# A nanobody against a Necator americanus receptor L-domain protein

Target, a receptor L-domain-containing protein from the hookworm Necator americanus: MLVMSSDTVSEAEMNAVCSKAVYMEICIVIRSSSFKSFKCPYLRELKSCKPGVPAIRIVGNPLLTDVSISKTLLYRVGTLEVRGNPNLSERSIMELKRLCPECIIRRQP

Starting nanobody: QVQLVESGGGLVQAGGSLRLSCAASGFTISGLTLAWYRQAPGKEREWVAAIFSINDEIKYADSVKGRFTISRDNAKNTVYLQMNSLKPEDTAVYYCYVFDDDAYWGQGTQVTVSA

The site is mostly loops, including target S6–S10, S32–S34, G60–L63, G84, P86 and P109, with R31, R57, V59 and R83 on strands. The binder meets it with all three CDRs and framework residues Y37, W47 and W105. Numbering runs sequentially along each chain, not by an antibody scheme.

All structures and binding outcomes here are computed estimates, and none has been measured. Each mutant is compared with the working design, the best so far, which is initially the starting nanobody.

## The three CDRs around target S32 and G60

The model suggests that F99→M leaves affinity far lower than before. Binder F99, in CDR3, packs against target V59 and G60, whereas the methionine mutant has no reliable pose. A flexible chain may be a poor substitute for a flat ring here, though both are hydrophobic.

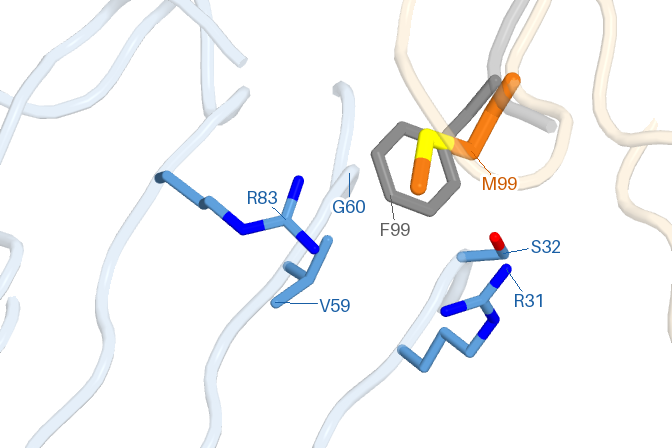
F99→M near target S32, V59 and G60, with the old side chain gray, the new one orange and target residues blue. Throughout, dashed lines are the polar contacts of just the one model drawn; some don't hold up in repeat predictions, and the text doesn't count them.

Once F52→S is introduced, the nanobody is predicted to be a much weaker binder. Its CDR2 phenylalanine spans target S33, S34, P62 and L63. With serine the complex cannot be placed confidently, plausibly because a small polar group leaves the proline and leucine uncovered.

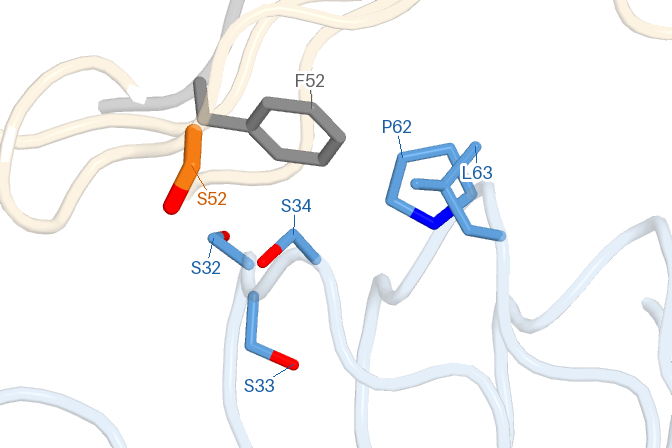
F52→S beside target S33, S34, P62 and L63.

With T33→S, the modelled binder appears to hold the target far less tightly. Binder T33, in CDR1, hydrogen-bonds to the backbone of target S32 and packs on S32 and P62. Serine keeps the hydroxyl but yields no dependable pose, suggesting that threonine's methyl supplies packing or orients the bond.

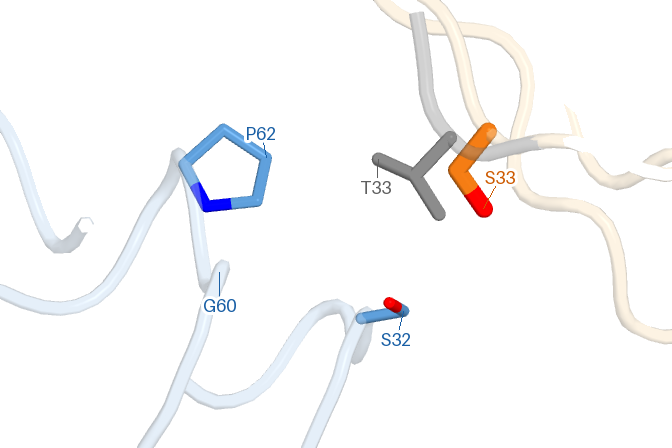
T33→S with target S32, G60 and P62.

## CDR2 and the neighboring target loops

As for I54→K, the binder ends up binding better in the prediction. The CDR2 isoleucine packs on target D7, while lysine only grazes S6 and D7, and binder W105 gains packing on target Q108. A positive charge may suit the acidic neighborhood, although no salt bridge appears. K54 enters the working design.

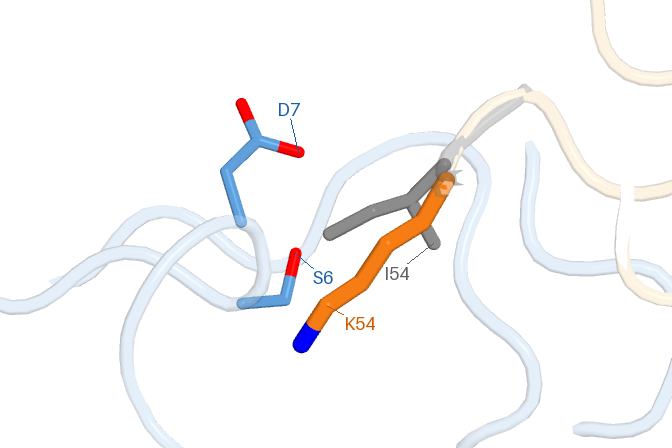
I54→K next to target S6 and D7.

The model suggests that F52→S, now alongside K54, leaves affinity far lower. The ring's packing on target S33, S34, P62 and L63 again gives way to an uncertain pose, so the nearby lysine evidently cannot compensate.

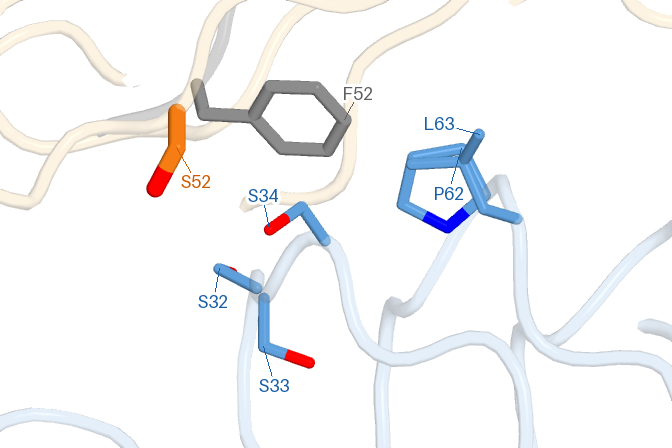
F52→S in the K54 background, with target S33, S34, P62 and L63.

## CDR3 against target G60, P86 and R83

Once F99→R is introduced, the nanobody is expected to be a much weaker binder. Packing on target V59 and G60 is replaced by no credible arrangement. Arginine is long and would bring positive charge close to target R83, either of which could hurt.

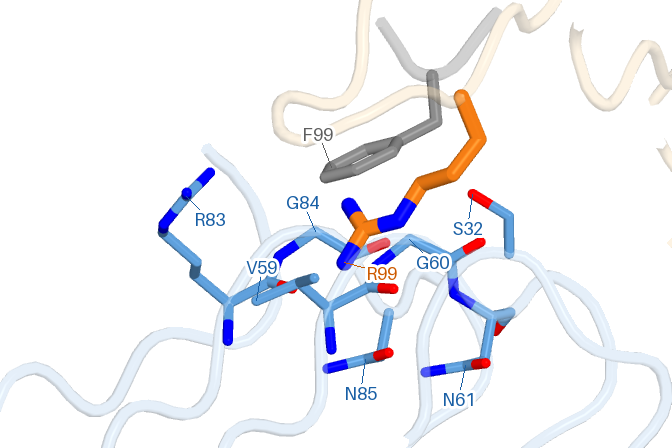
F99→R laid onto the earlier design's pose, near target V59, G60 and R83.

With Y97→F, the binder appears in the model to bind about as tightly, and tyrosine stays. Binder Y97 hydrogen-bonds to the backbones of target G60 and G84 and packs on G60 and P86. Phenylalanine keeps only the P86 contact, and binder W105 loses its packing on target Q108. The hydroxyl therefore seems dispensable in this background.

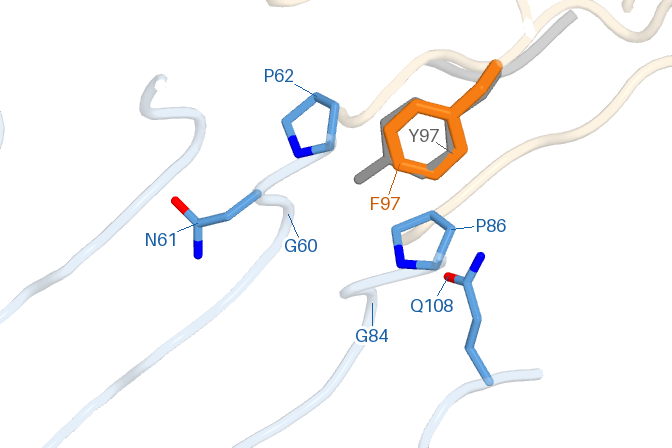
Y97→F among target G60, G84 and P86.

As for F99→L, predicted binding ends up far worse. Leucine gives no trustworthy pose in place of the ring's contacts with target V59 and G60. As with methionine, hydrophobicity alone seems insufficient, which points toward shape.

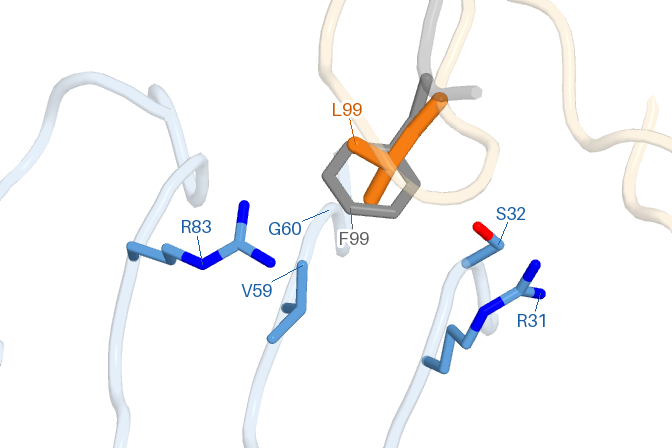
F99→L near target V59, G60 and R83.

The model suggests that Y97→G leaves affinity lower than before. Glycine keeps none of tyrosine's steady contacts with target G60, G84 and P86. Binder F99 leaves target V59, picking up P62, P86 and a backbone hydrogen bond to S32, while binder A35 and K59 lose their packing on target P62 and S34. Since phenylalanine is tolerated at 97, the missing ring is the likely cause.

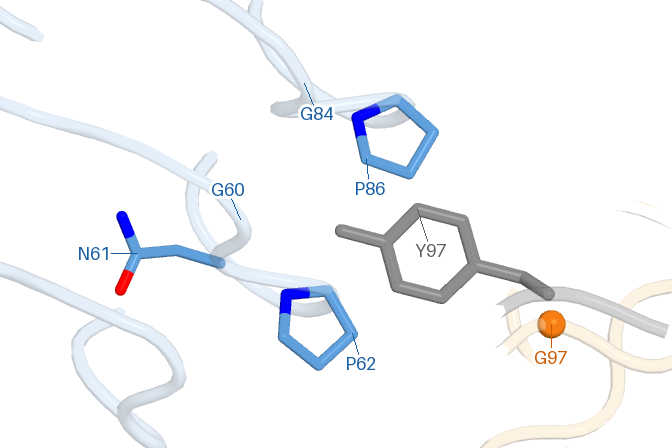
Y97→G with target G60, P62, G84 and P86.

Once D102→S is introduced, the nanobody is predicted to be neither a tighter nor a weaker binder, and aspartate is retained. Binder D102 forms a salt bridge with target R83, whereas serine just brushes R83 and P109. The bridge may be worth little here, as is common when charges are exposed to water.

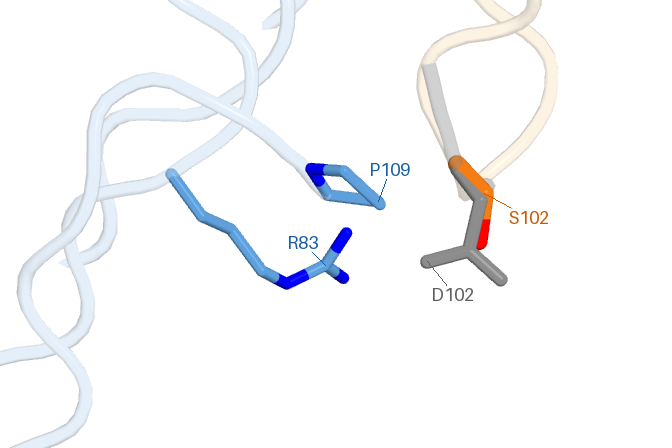
D102→S beside target R83 and P109.

## CDR1 and CDR2 around target S32 and P62

With T33→E, the modelled binder appears to bind far less tightly. Threonine's hydrogen bond to target S32 and packing on S32 and P62 give way to an unresolved pose. Glutamate is longer and charged, and together with the serine result this suggests a close fit to threonine's shape.

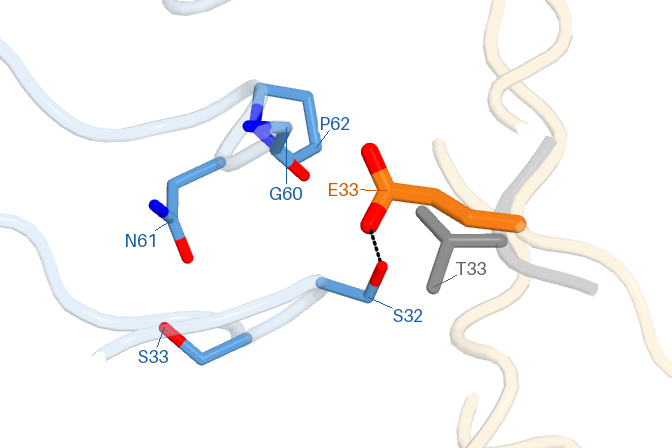
T33→E near target S32, G60 and P62.

As for S53→Q, the binder ends up with about the same predicted binding, so serine remains. This CDR2 serine hardly reaches target S32, while glutamine packs on it and hydrogen-bonds to target D7. The cost of immobilizing a flexible side chain may cancel those gains.

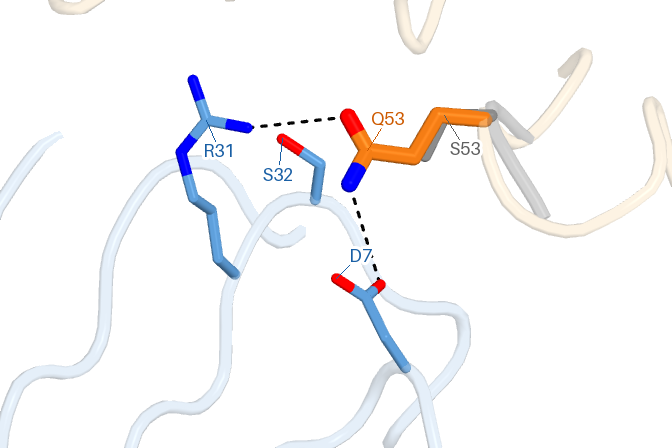
S53→Q with target D7, R31 and S32.

The model suggests that A35→W leaves affinity far lower than before. Binder A35 packs on target P62, and the tryptophan mutant finds no convincing pose. Where a methyl already reaches the proline, there is probably no room for an indole.

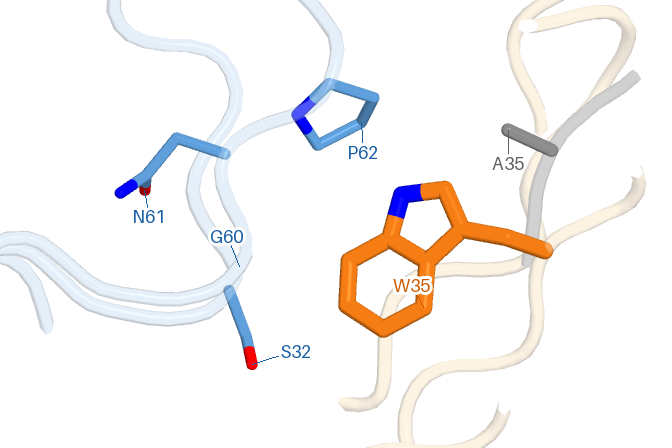
A35→W near target G60, N61 and P62.

## CDR3 and CDR1 by the target's strands

Once F99→P is introduced, the nanobody is predicted to be a weaker binder. Proline gives up target V59, packs on S32, G60 and P62, and makes a backbone hydrogen bond to S32. Elsewhere, binder D102 loses its salt bridge with target R83, and W105 loses its hydrogen bond and packing with target Q108. Proline's rigid backbone may displace the rest of CDR3.

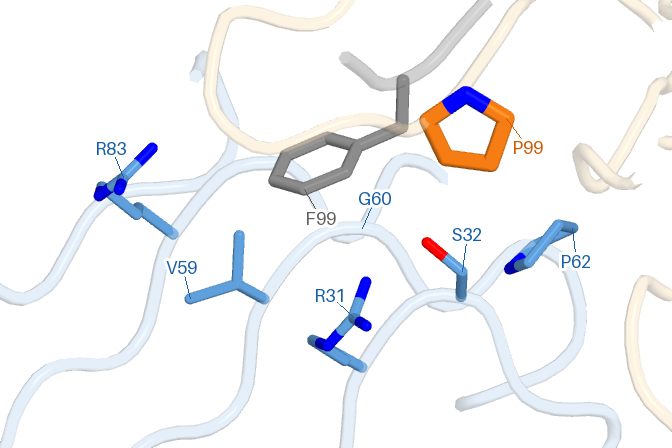
F99→P among target S32, V59, G60 and P62.

With F99→A, the binder appears in the model to bind more tightly. Alanine trades target V59 for S32 and keeps G60. Binder Y97 gains packing on target P62, binder D100 gains a backbone hydrogen bond to target S32, and binder D101 switches its backbone bond from target R83 to R57. Binder K59 loses its packing on target S34, and W105 its hydrogen bond to target Q108.

A small side chain may let CDR3 settle closer without proline's constraint. By this reading, the flat phenylalanine is accommodated, while methionine, leucine and arginine fit neither arrangement. A99 joins K54 in the working design.

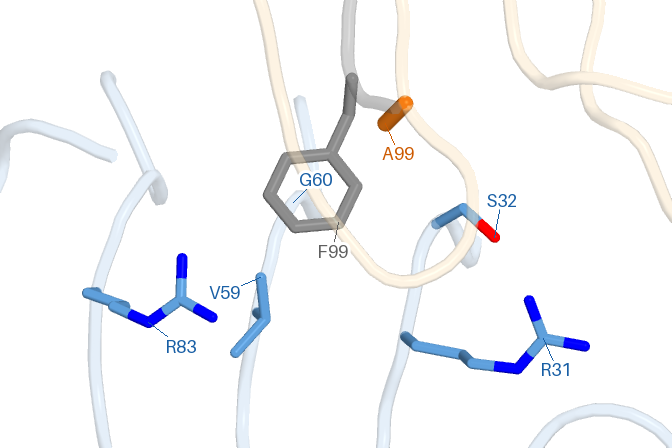
F99→A near target S32, V59, G60 and R83.

As for L32→G, predicted binding ends up better. Neither residue at this CDR1 position makes steady target contact. However, binder Y97 gains a hydrogen bond to the backbone of target N61, and D102 a salt bridge with target R57. The effect is presumably indirect, perhaps through extra freedom for the loops to settle. G32 is carried forward.

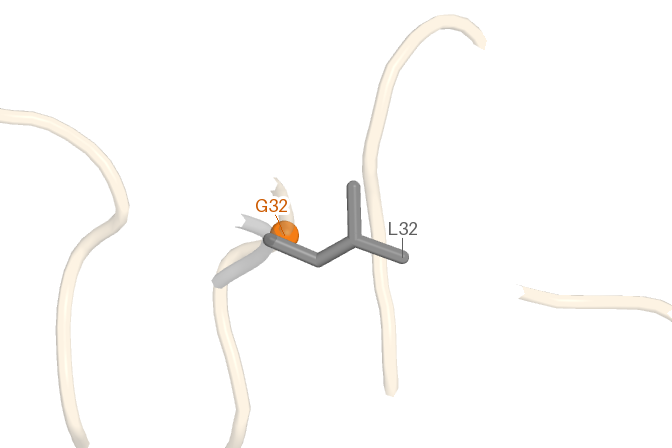
L32→G, with no target residue close enough to be drawn.

## The patches at target L63 and P109

The model suggests that F52→V leaves affinity far lower than before. Valine keeps the packing on target S33 and S34 but loses P62 and L63, although binder K59 now touches L63. With the serine results, this implies that the position needs enough reach to cover the hydrophobic pair.

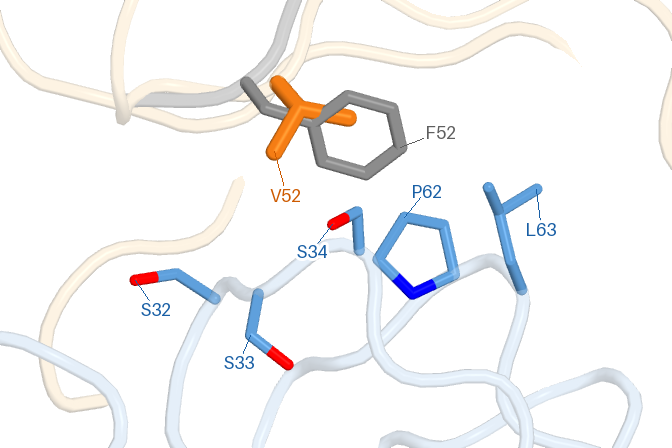
F52→V beside target S33, S34, P62 and L63.

Once Y104→A is introduced, the nanobody is predicted to be a much weaker binder. Both versions of this CDR3 residue only skim target P109, so direct contacts do not explain the drop. Binder Y97 loses its bond to target N61, and D100 its backbone bond to target R31. Renewed packing of binder A35 on target P62 and separation of binder K59 from the like-charged target K36 do not compensate. The tyrosine may support the shape of CDR3.

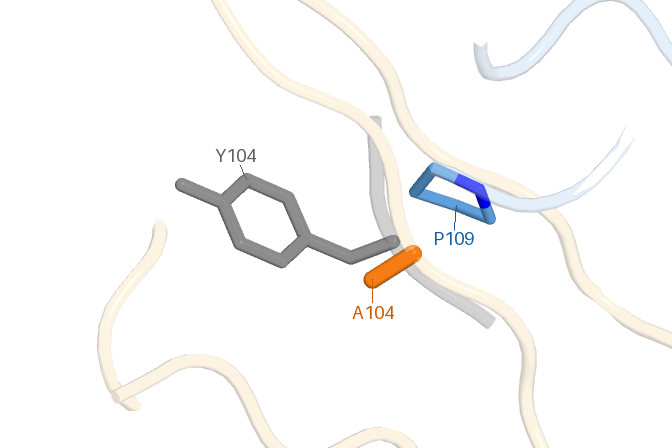
Y104→A next to target P109.

## The resulting design and the target's preferences

The best design carries L32→G + I54→K + F99→A. It is predicted to bind far better than the start, with a confidently modelled interface.

Final sequence: QVQLVESGGGLVQAGGSLRLSCAASGFTISGGTLAWYRQAPGKEREWVAAIFSKNDEIKYADSVKGRFTISRDNAKNTVYLQMNSLKPEDTAVYYCYVADDDAYWGQGTQVTVSA

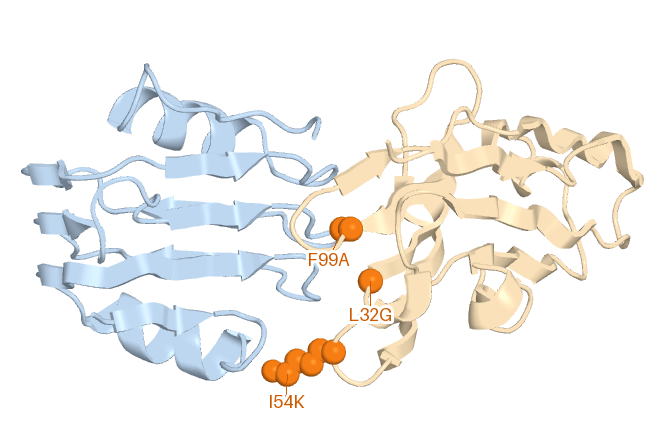
The whole final complex, with the target pale blue, the binder pale orange and side chains that differ from the start as orange spheres.

The predictions favor close packing around target P62. On the binder, that means threonine at 33, a large hydrophobic ring at 52 that also reaches target L63, and an aromatic ring at 97 against target P86. Binder Y37, W47 and W105 complete this surface, though none is varied here.

They also favor alanine at binder 99, with the neighboring backbone bonding to target R31, S32 and R57. Binder D101 and D102 pair with target R57, and D102 also with R83, although D102 seems dispensable when tested before its R57 bridge forms. Glycine at 32, lysine at 54 and tyrosine at 104 are preferred despite little or no direct contact.

The replacements to avoid, by these predictions, are serine or glutamate at 33, tryptophan's bulk at 35, smaller side chains at 52, loss of the ring at 97 or 104, and methionine, leucine, arginine or proline at 99.